The surface this binder covers is a patchwork of loops and strands on a LON peptidase substrate-binding domain-containing protein from Nitrobacteraceae. It offers hydrophobic side chains and exposed backbone, with charged residues around the edges.

Target sequence: MPINAEYRGPGDLPEVIPVFPLPGALLLPRGQMPLNIFEPRYLSLVDDSLRDGHRLIGMIQPDFSHSRDEAKPALFRVGCVGRITQLAEAGDGRYILELTGISRFKVIEELTVLTAYRQCKVDYFPYLDDFTARK

Starting binder, a 93-residue helical miniprotein: GDAAYARFYSFMAYSRNPAENLKWQLKSAREYAEELDDEKDRAKLQKLIEGLQEIIAFAEMSPEERRQNEPDMEPAARKFQDYIEFLQRLFFR

All structures here are computed, as is every verdict on whether binding rises, falls or holds; nothing is measured. Each candidate makes one or more swaps in the template, the best binder so far, and is compared with it.

At the outset, the binder's first helix lies along target Phe20 to Ala25 and reaches target Phe38 and Glu39. Its second helix meets target Gln32 and Pro34, while its fourth helix and tail cover target Leu26 and Leu28.

The first candidate combines Trp24Phe, Glu35Asp and Phe91Trp, which render the binder less potent in predicted binding. In the second helix, the smaller Phe24 keeps target Pro34 but loses Gln32, and the shorter Asp35 keeps a salt bridge to target Arg134 but not Arg30. In the fourth helix, Trp91 extends its packing from target Leu28 to Pro29 and Arg104, while binder Tyr32 loses hold of that proline. The losses may outweigh the gains, but no single swap can be blamed.

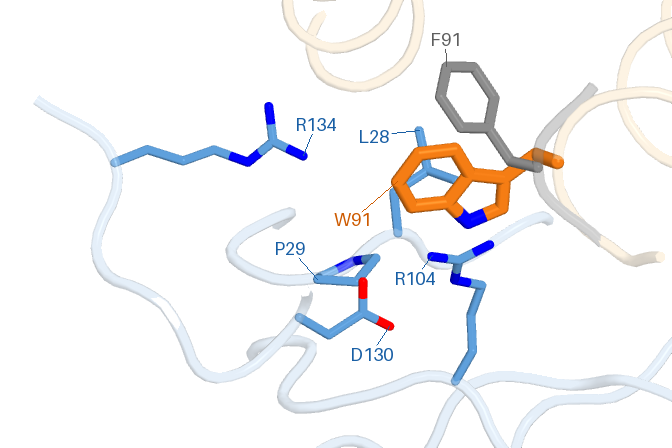
Phe91Trp near target Leu28, Pro29 and Arg104, with the old side chain gray, the new one orange and target residues blue. These views use one predicted model apiece and draw its polar contacts as dashes; some don't hold up in repeat predictions, and the text doesn't count them.

Modeling suggests that, upon Ala13Lys, the binder retains about the same affinity. This first-helix alanine only grazes target Phe38, whereas lysine's long chain lies against the ring. The added contact apparently buys little, perhaps because it restrains a flexible side chain. The template is unchanged.

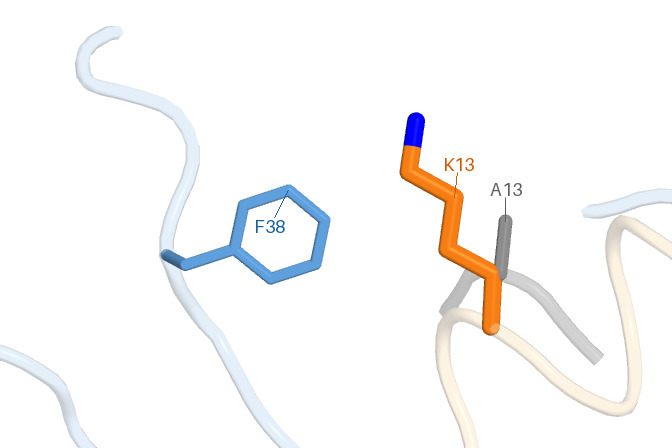
Ala13Lys beside target Phe38.

The Ala3Leu and Phe91Tyr variant's predicted affinity rises above the template's. Position 3, in the first helix, has no stable target contact as either residue. Tyr91 preserves phenylalanine's packing on target Leu28 and its backbone hydrogen bond to Arg104, then adds packing on Pro29 and Arg104 and a second hydrogen bond to that arginine. Binder Gln88 also gains target Phe76, although Tyr32 gives up target Pro29 and Glu35 gives up target Arg30. A ring tipped with a hydroxyl plausibly suits this partly greasy, partly polar spot, but tyrosine is not tested alone. Both swaps enter the template.

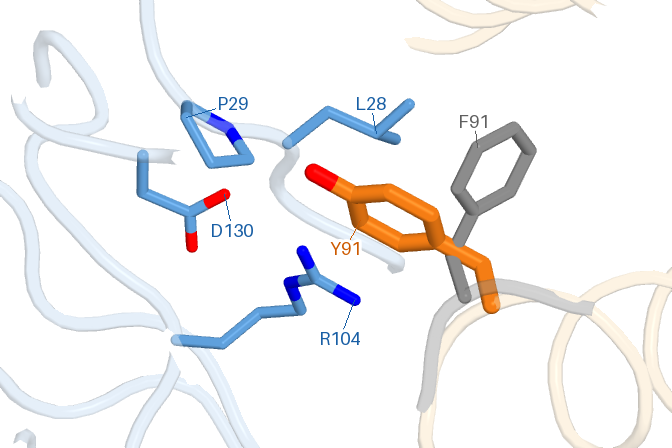
Phe91Tyr with target Leu28, Pro29, Arg104 and Asp130.

For computed binding to the target, Phe80His is harmful. Both fourth-helix rings rest on target Gly24, and histidine adds a hydrogen bond to its backbone. However, binder Gln25 loses its own bond to that glycine, and target Pro34 trades contact with binder Trp24 for contact with Arg16. The new hydrogen bond may simply replace an old one while making the ring less hydrophobic. Phe80 stays.

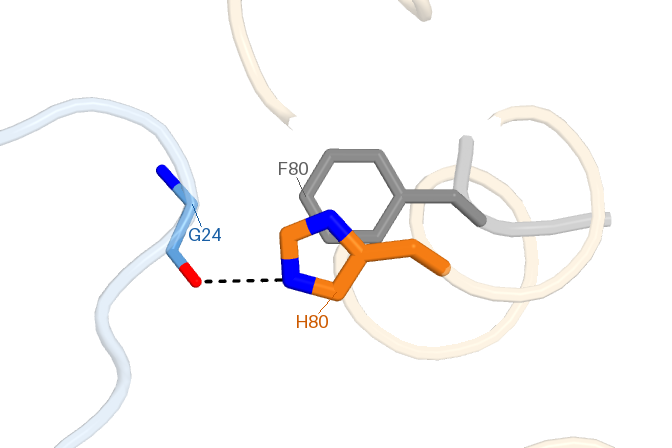
Phe80His against target Gly24.

Ser10Gln with Glu35Trp is predicted to weaken binding greatly. In the first helix, Gln10 packs against target Pro23, which serine only brushes. Trp35 exchanges the salt bridge to target Arg134 for packing on Arg30, Asp129, Asp130 and Arg134, plus a hydrogen bond to the Thr132 backbone. Meanwhile binder Phe11 and Gln25 both lose target Gly24. A bulky ring on this charged edge may disturb the central fit, though the glutamine could share responsibility. Both are discarded.

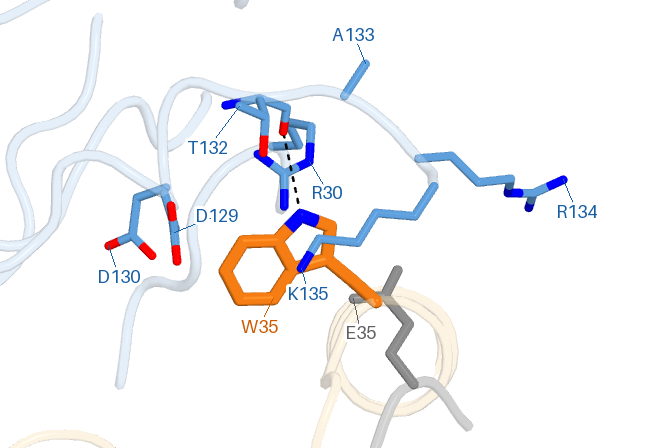
Glu35Trp near target Arg30, Asp129, Asp130, Thr132 and Arg134.

Arg16Ala, applied to this binder, yields a tighter binder in the model. Position 16 sits in the loop after the first helix, where the template's arginine scarcely reaches target Asn36. Alanine instead nestles against target Pro34 and Leu35, although binder Trp24 loses Pro34. A small side chain probably lets the loop approach this target strand more closely. Ala16 is carried forward.

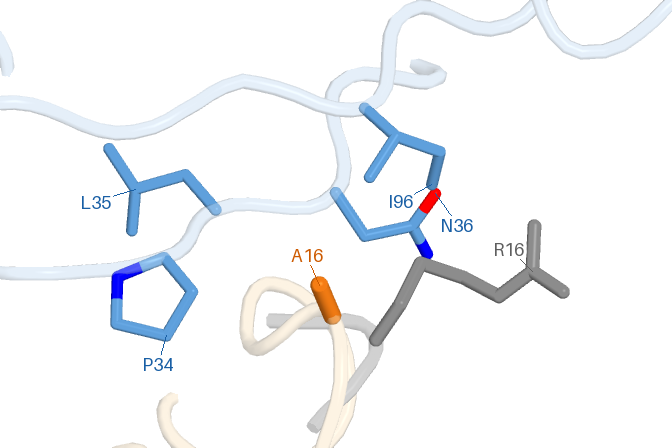
Arg16Ala near target Pro34, Leu35, Asn36 and Ile96, with the old binder laid onto the new pose.

Together, Ala16Met, Glu35Tyr and Ile84Leu render the binder far less potent in the calculations. Met16 touches target Ile96 in place of Pro34 and Leu35. Tyr35 leans on target Arg134, where the glutamate now has no lasting contact, and Leu84 in the fourth helix covers target Gly24 and Leu26 as isoleucine does. Binder Ala13, Tyr14 and Gln88 each lose a packing partner. Renewed bulk in the loop is a reasonable suspect, but this candidate cannot separate the swaps, and none is kept.

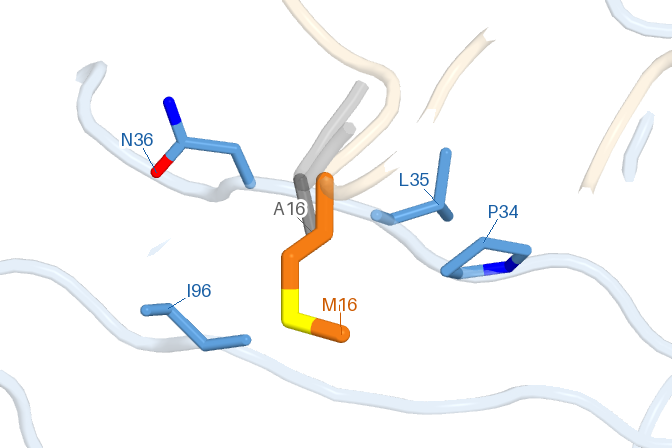
Ala16Met with target Pro34, Leu35, Asn36 and Ile96.

Modeling suggests that, upon Phe11Ile and Tyr91Leu, the binder loses a great deal of affinity. Ile11 retains the first helix's packing on target Gly24 and Ala25. Leu91, however, keeps only the backbone hydrogen bond to target Arg104, surrendering the other bond and the packing on Leu28, Pro29 and Arg104. Binder Ala13 and Ala16 also lose contacts along target Pro34 to Asn36. Removing the ring at 91 is the more visible damage, though a cost from Ile11 cannot be excluded. The template stands.

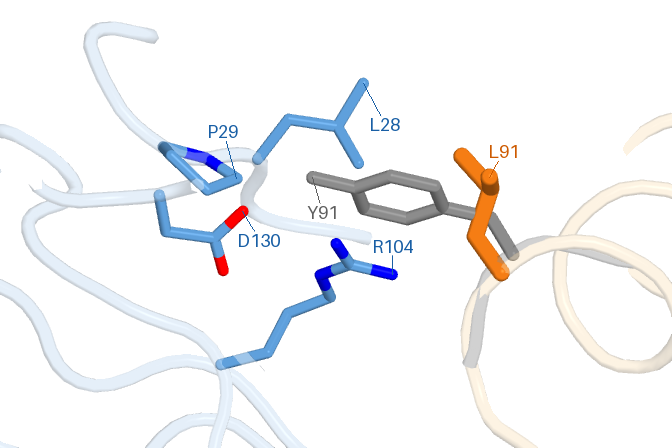
Tyr91Leu beside target Leu28, Pro29 and Arg104.

The affinity of a Phe80His variant, now built with Ala16 present, probably sinks below the template's. Histidine again adds a hydrogen bond to the target's Gly24 backbone. Despite some new contacts elsewhere, binder Asn21 loses its bond to target Pro34, and Ala13 and Tyr14 lose target Phe38 and Tyr42, respectively. The local gain seems to come with a poorer fit farther away, so phenylalanine remains.

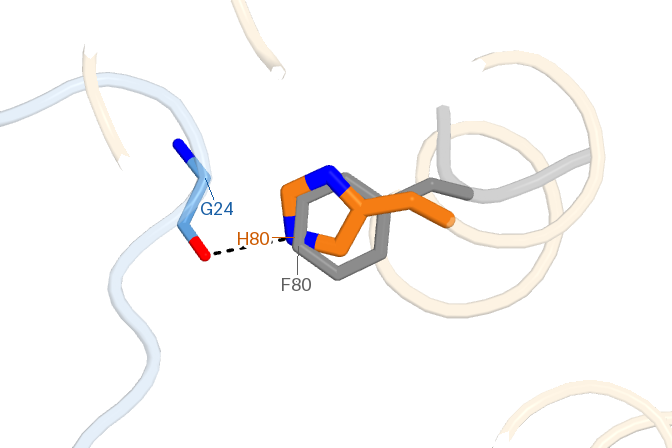
Phe80His next to target Gly24.

For predicted binding, Ala13Ile with Ile84Ala is detrimental. Ile13 keeps a backbone hydrogen bond to target Asn36 but, despite its size, no longer packs on Phe38. Ala84 only skims target Gly24 and Leu26, which isoleucine covers, and binder Phe11 also loses that glycine. Thinner hydrophobic coverage is a plausible cause, with either swap contributing. Neither is retained.

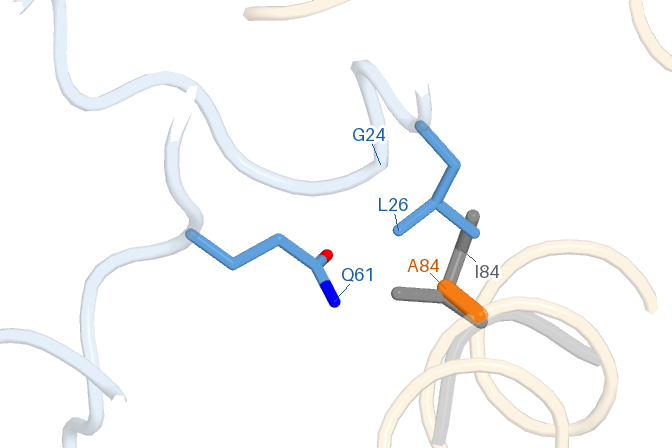
Ile84Ala near target Gly24, Leu26 and Gln61.

Tyr14Asn, Trp24Leu and Glu31Lys together are predicted to strengthen binding. Asn14, in the first helix, drops tyrosine's contacts with target Glu39 and Tyr42, including the hydrogen bond to Glu39. It still packs on target Phe20, Leu22 and Phe38 and keeps the backbone-to-backbone bond with Asn36. Leu24 touches both target Gln32 and Pro34, where the template's tryptophan reaches only Gln32. Position 31, in the second helix, makes no persistent target contact with either charge. Smaller side chains may seat the binder more snugly, but the credit belongs to the group, and all three join the template.

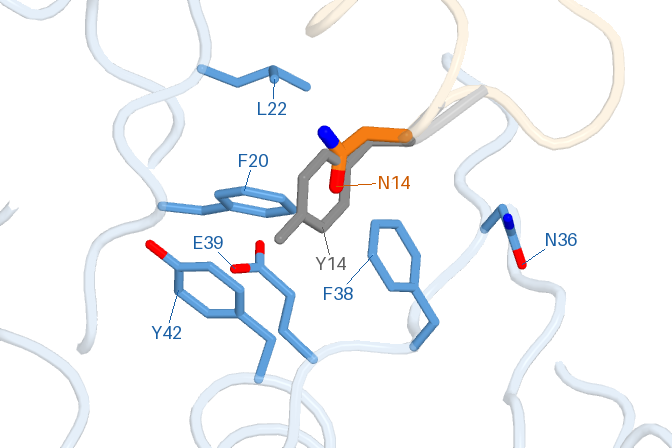
Tyr14Asn among target Phe20, Leu22, Asn36, Phe38, Glu39 and Tyr42.

Ile84Leu, applied alone, yields a binder roughly equivalent to the template in modeled affinity. Both isomers pack on target Gly24 and Leu26, suggesting that hydrophobic bulk matters more here than the position of the branch. Ile84 stays.

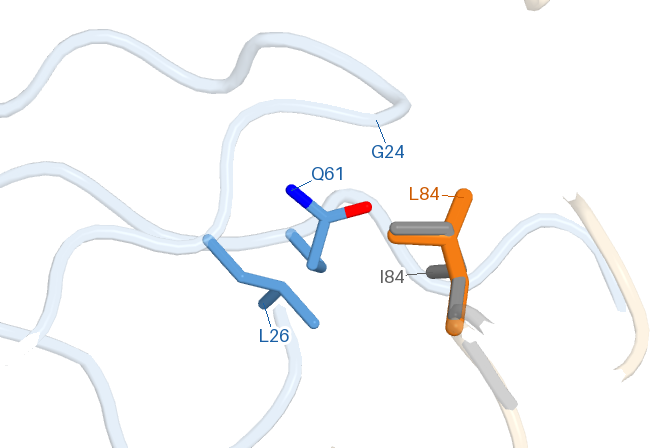
Ile84Leu with target Gly24, Leu26 and Gln61.

Ala16Met by itself renders the binder much less potent in predicted binding. Methionine reaches target Ile96 but forfeits alanine's packing on Pro34 and Leu35 and its backbone-to-backbone hydrogen bond with Pro34. Binder Asn14 also slips off target Phe20. With arginine and methionine both faring worse than alanine, the likely lesson is that long side chains hold this loop away from the strand. Ala16 remains.

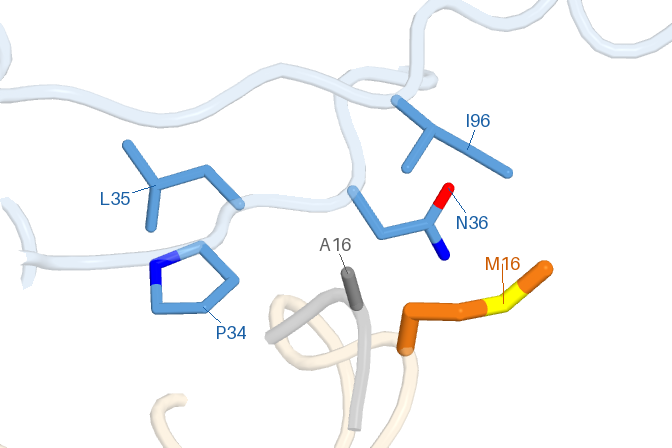
Ala16Met near target Pro34, Leu35, Asn36 and Ile96.

Modeling suggests that, upon Leu90Val, the binder keeps essentially the same affinity. Neither residue at this fourth-helix position engages the target consistently, which fits the neutral result. Binder Tyr83 picks up target Leu26 without evident benefit, and the template is unchanged.

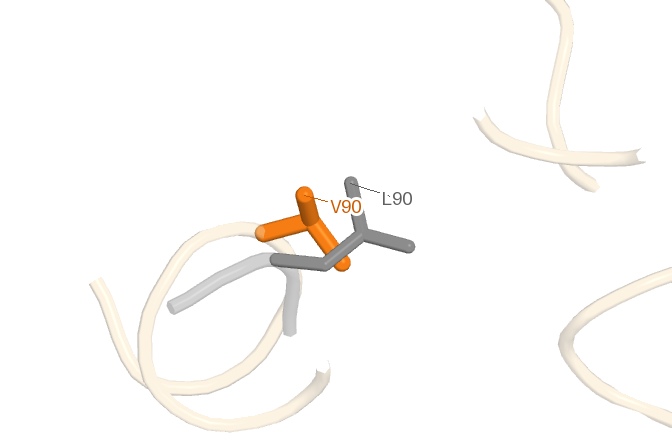
Leu90Val, with no target residue close enough to be drawn.

The Arg7Asn, Phe80His and Arg93Ser variant's affinity probably stays level with the template's. Asn7, in the first helix, keeps target Pro23 but loses Phe64. His80 now has only glancing contact with target Gly24, while binder Gln25 gains contacts with target Ala25, Leu26 and Met33. Terminal Ser93 preserves the hydrogen bond to target Tyr127, which uses the binder's backbone and so needs no arginine. Histidine's earlier penalty may be offset here or may depend on the template; the contacts do not settle it. None of the swaps is adopted.

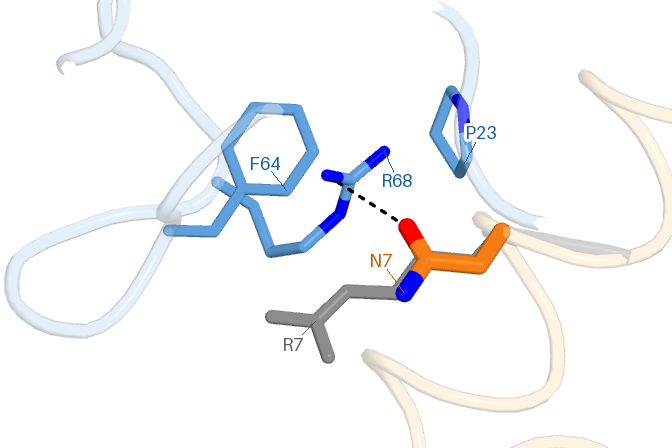
Arg7Asn with target Pro23, Phe64 and Arg68.

For computed binding to the target, Asn14Leu is very harmful. Leucine keeps target Leu22, Phe38 and the backbone bond with Asn36, but loses Phe20. Binder Ala13 and Ala16 lose their backbone hydrogen bonds to target Asn36 and Pro34, and Phe92 loses target Leu28. Greasy surroundings might seem to invite leucine, yet its shape may disturb the neighboring backbone. Size alone is an unlikely explanation, since the larger tyrosine can reach Phe20. Asn14 is kept.

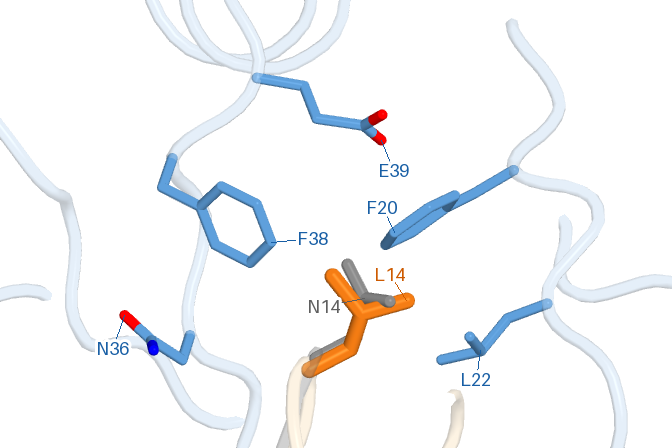
Asn14Leu among target Phe20, Leu22, Asn36, Phe38 and Glu39.

The best design overall carries Ala3Leu, Tyr14Asn, Arg16Ala, Trp24Leu, Glu31Lys and Phe91Tyr. It is predicted to bind far better than the starting design, with a confidently modeled interface.

Final sequence: GDLAYARFYSFMANSANPAENLKLQLKSARKYAEELDDEKDRAKLQKLIEGLQEIIAFAEMSPEERRQNEPDMEPAARKFQDYIEFLQRLYFR

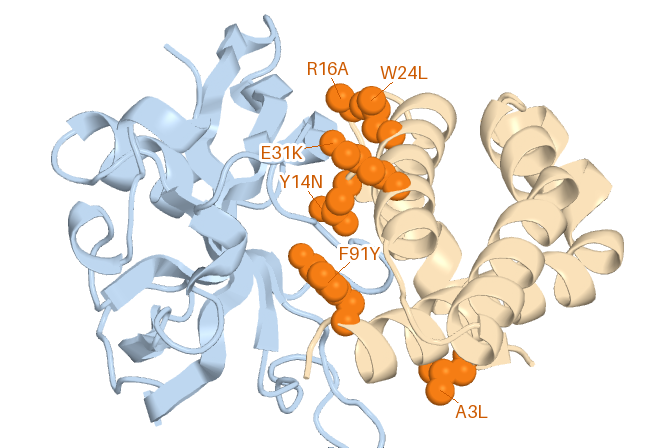
The final complex, with the target pale blue, the binder pale orange and side chains that differ from the start as orange spheres.

For this target, the predictions favor a binder whose backbone lies close to target Pro34 through Asn36, hydrogen-bonded through binder positions 13, 14 and 16. The clearest preferences are for alanine over long side chains at 16 and asparagine over leucine at 14. Binder Asn21 and Leu24 add contacts with target Pro34, though the leucine's support comes only from a combined change.

They also favor hydrophobic cover over target Gly24 to Leu28, supplied by binder Phe11, Phe80, Leu87, Phe92 and either isoleucine or leucine at 84. Tyrosine at binder position 91 appears well matched to target Leu28, Pro29 and Arg104, offering both a ring and a hydrogen bond. Histidine at 80 is best avoided and, on the less certain evidence of combined swaps, so are bulky aromatics at 35, alanine at 84 and leucine at 91. Throughout, an extra contact seems worth little if it loosens the fit along the central loop and strand.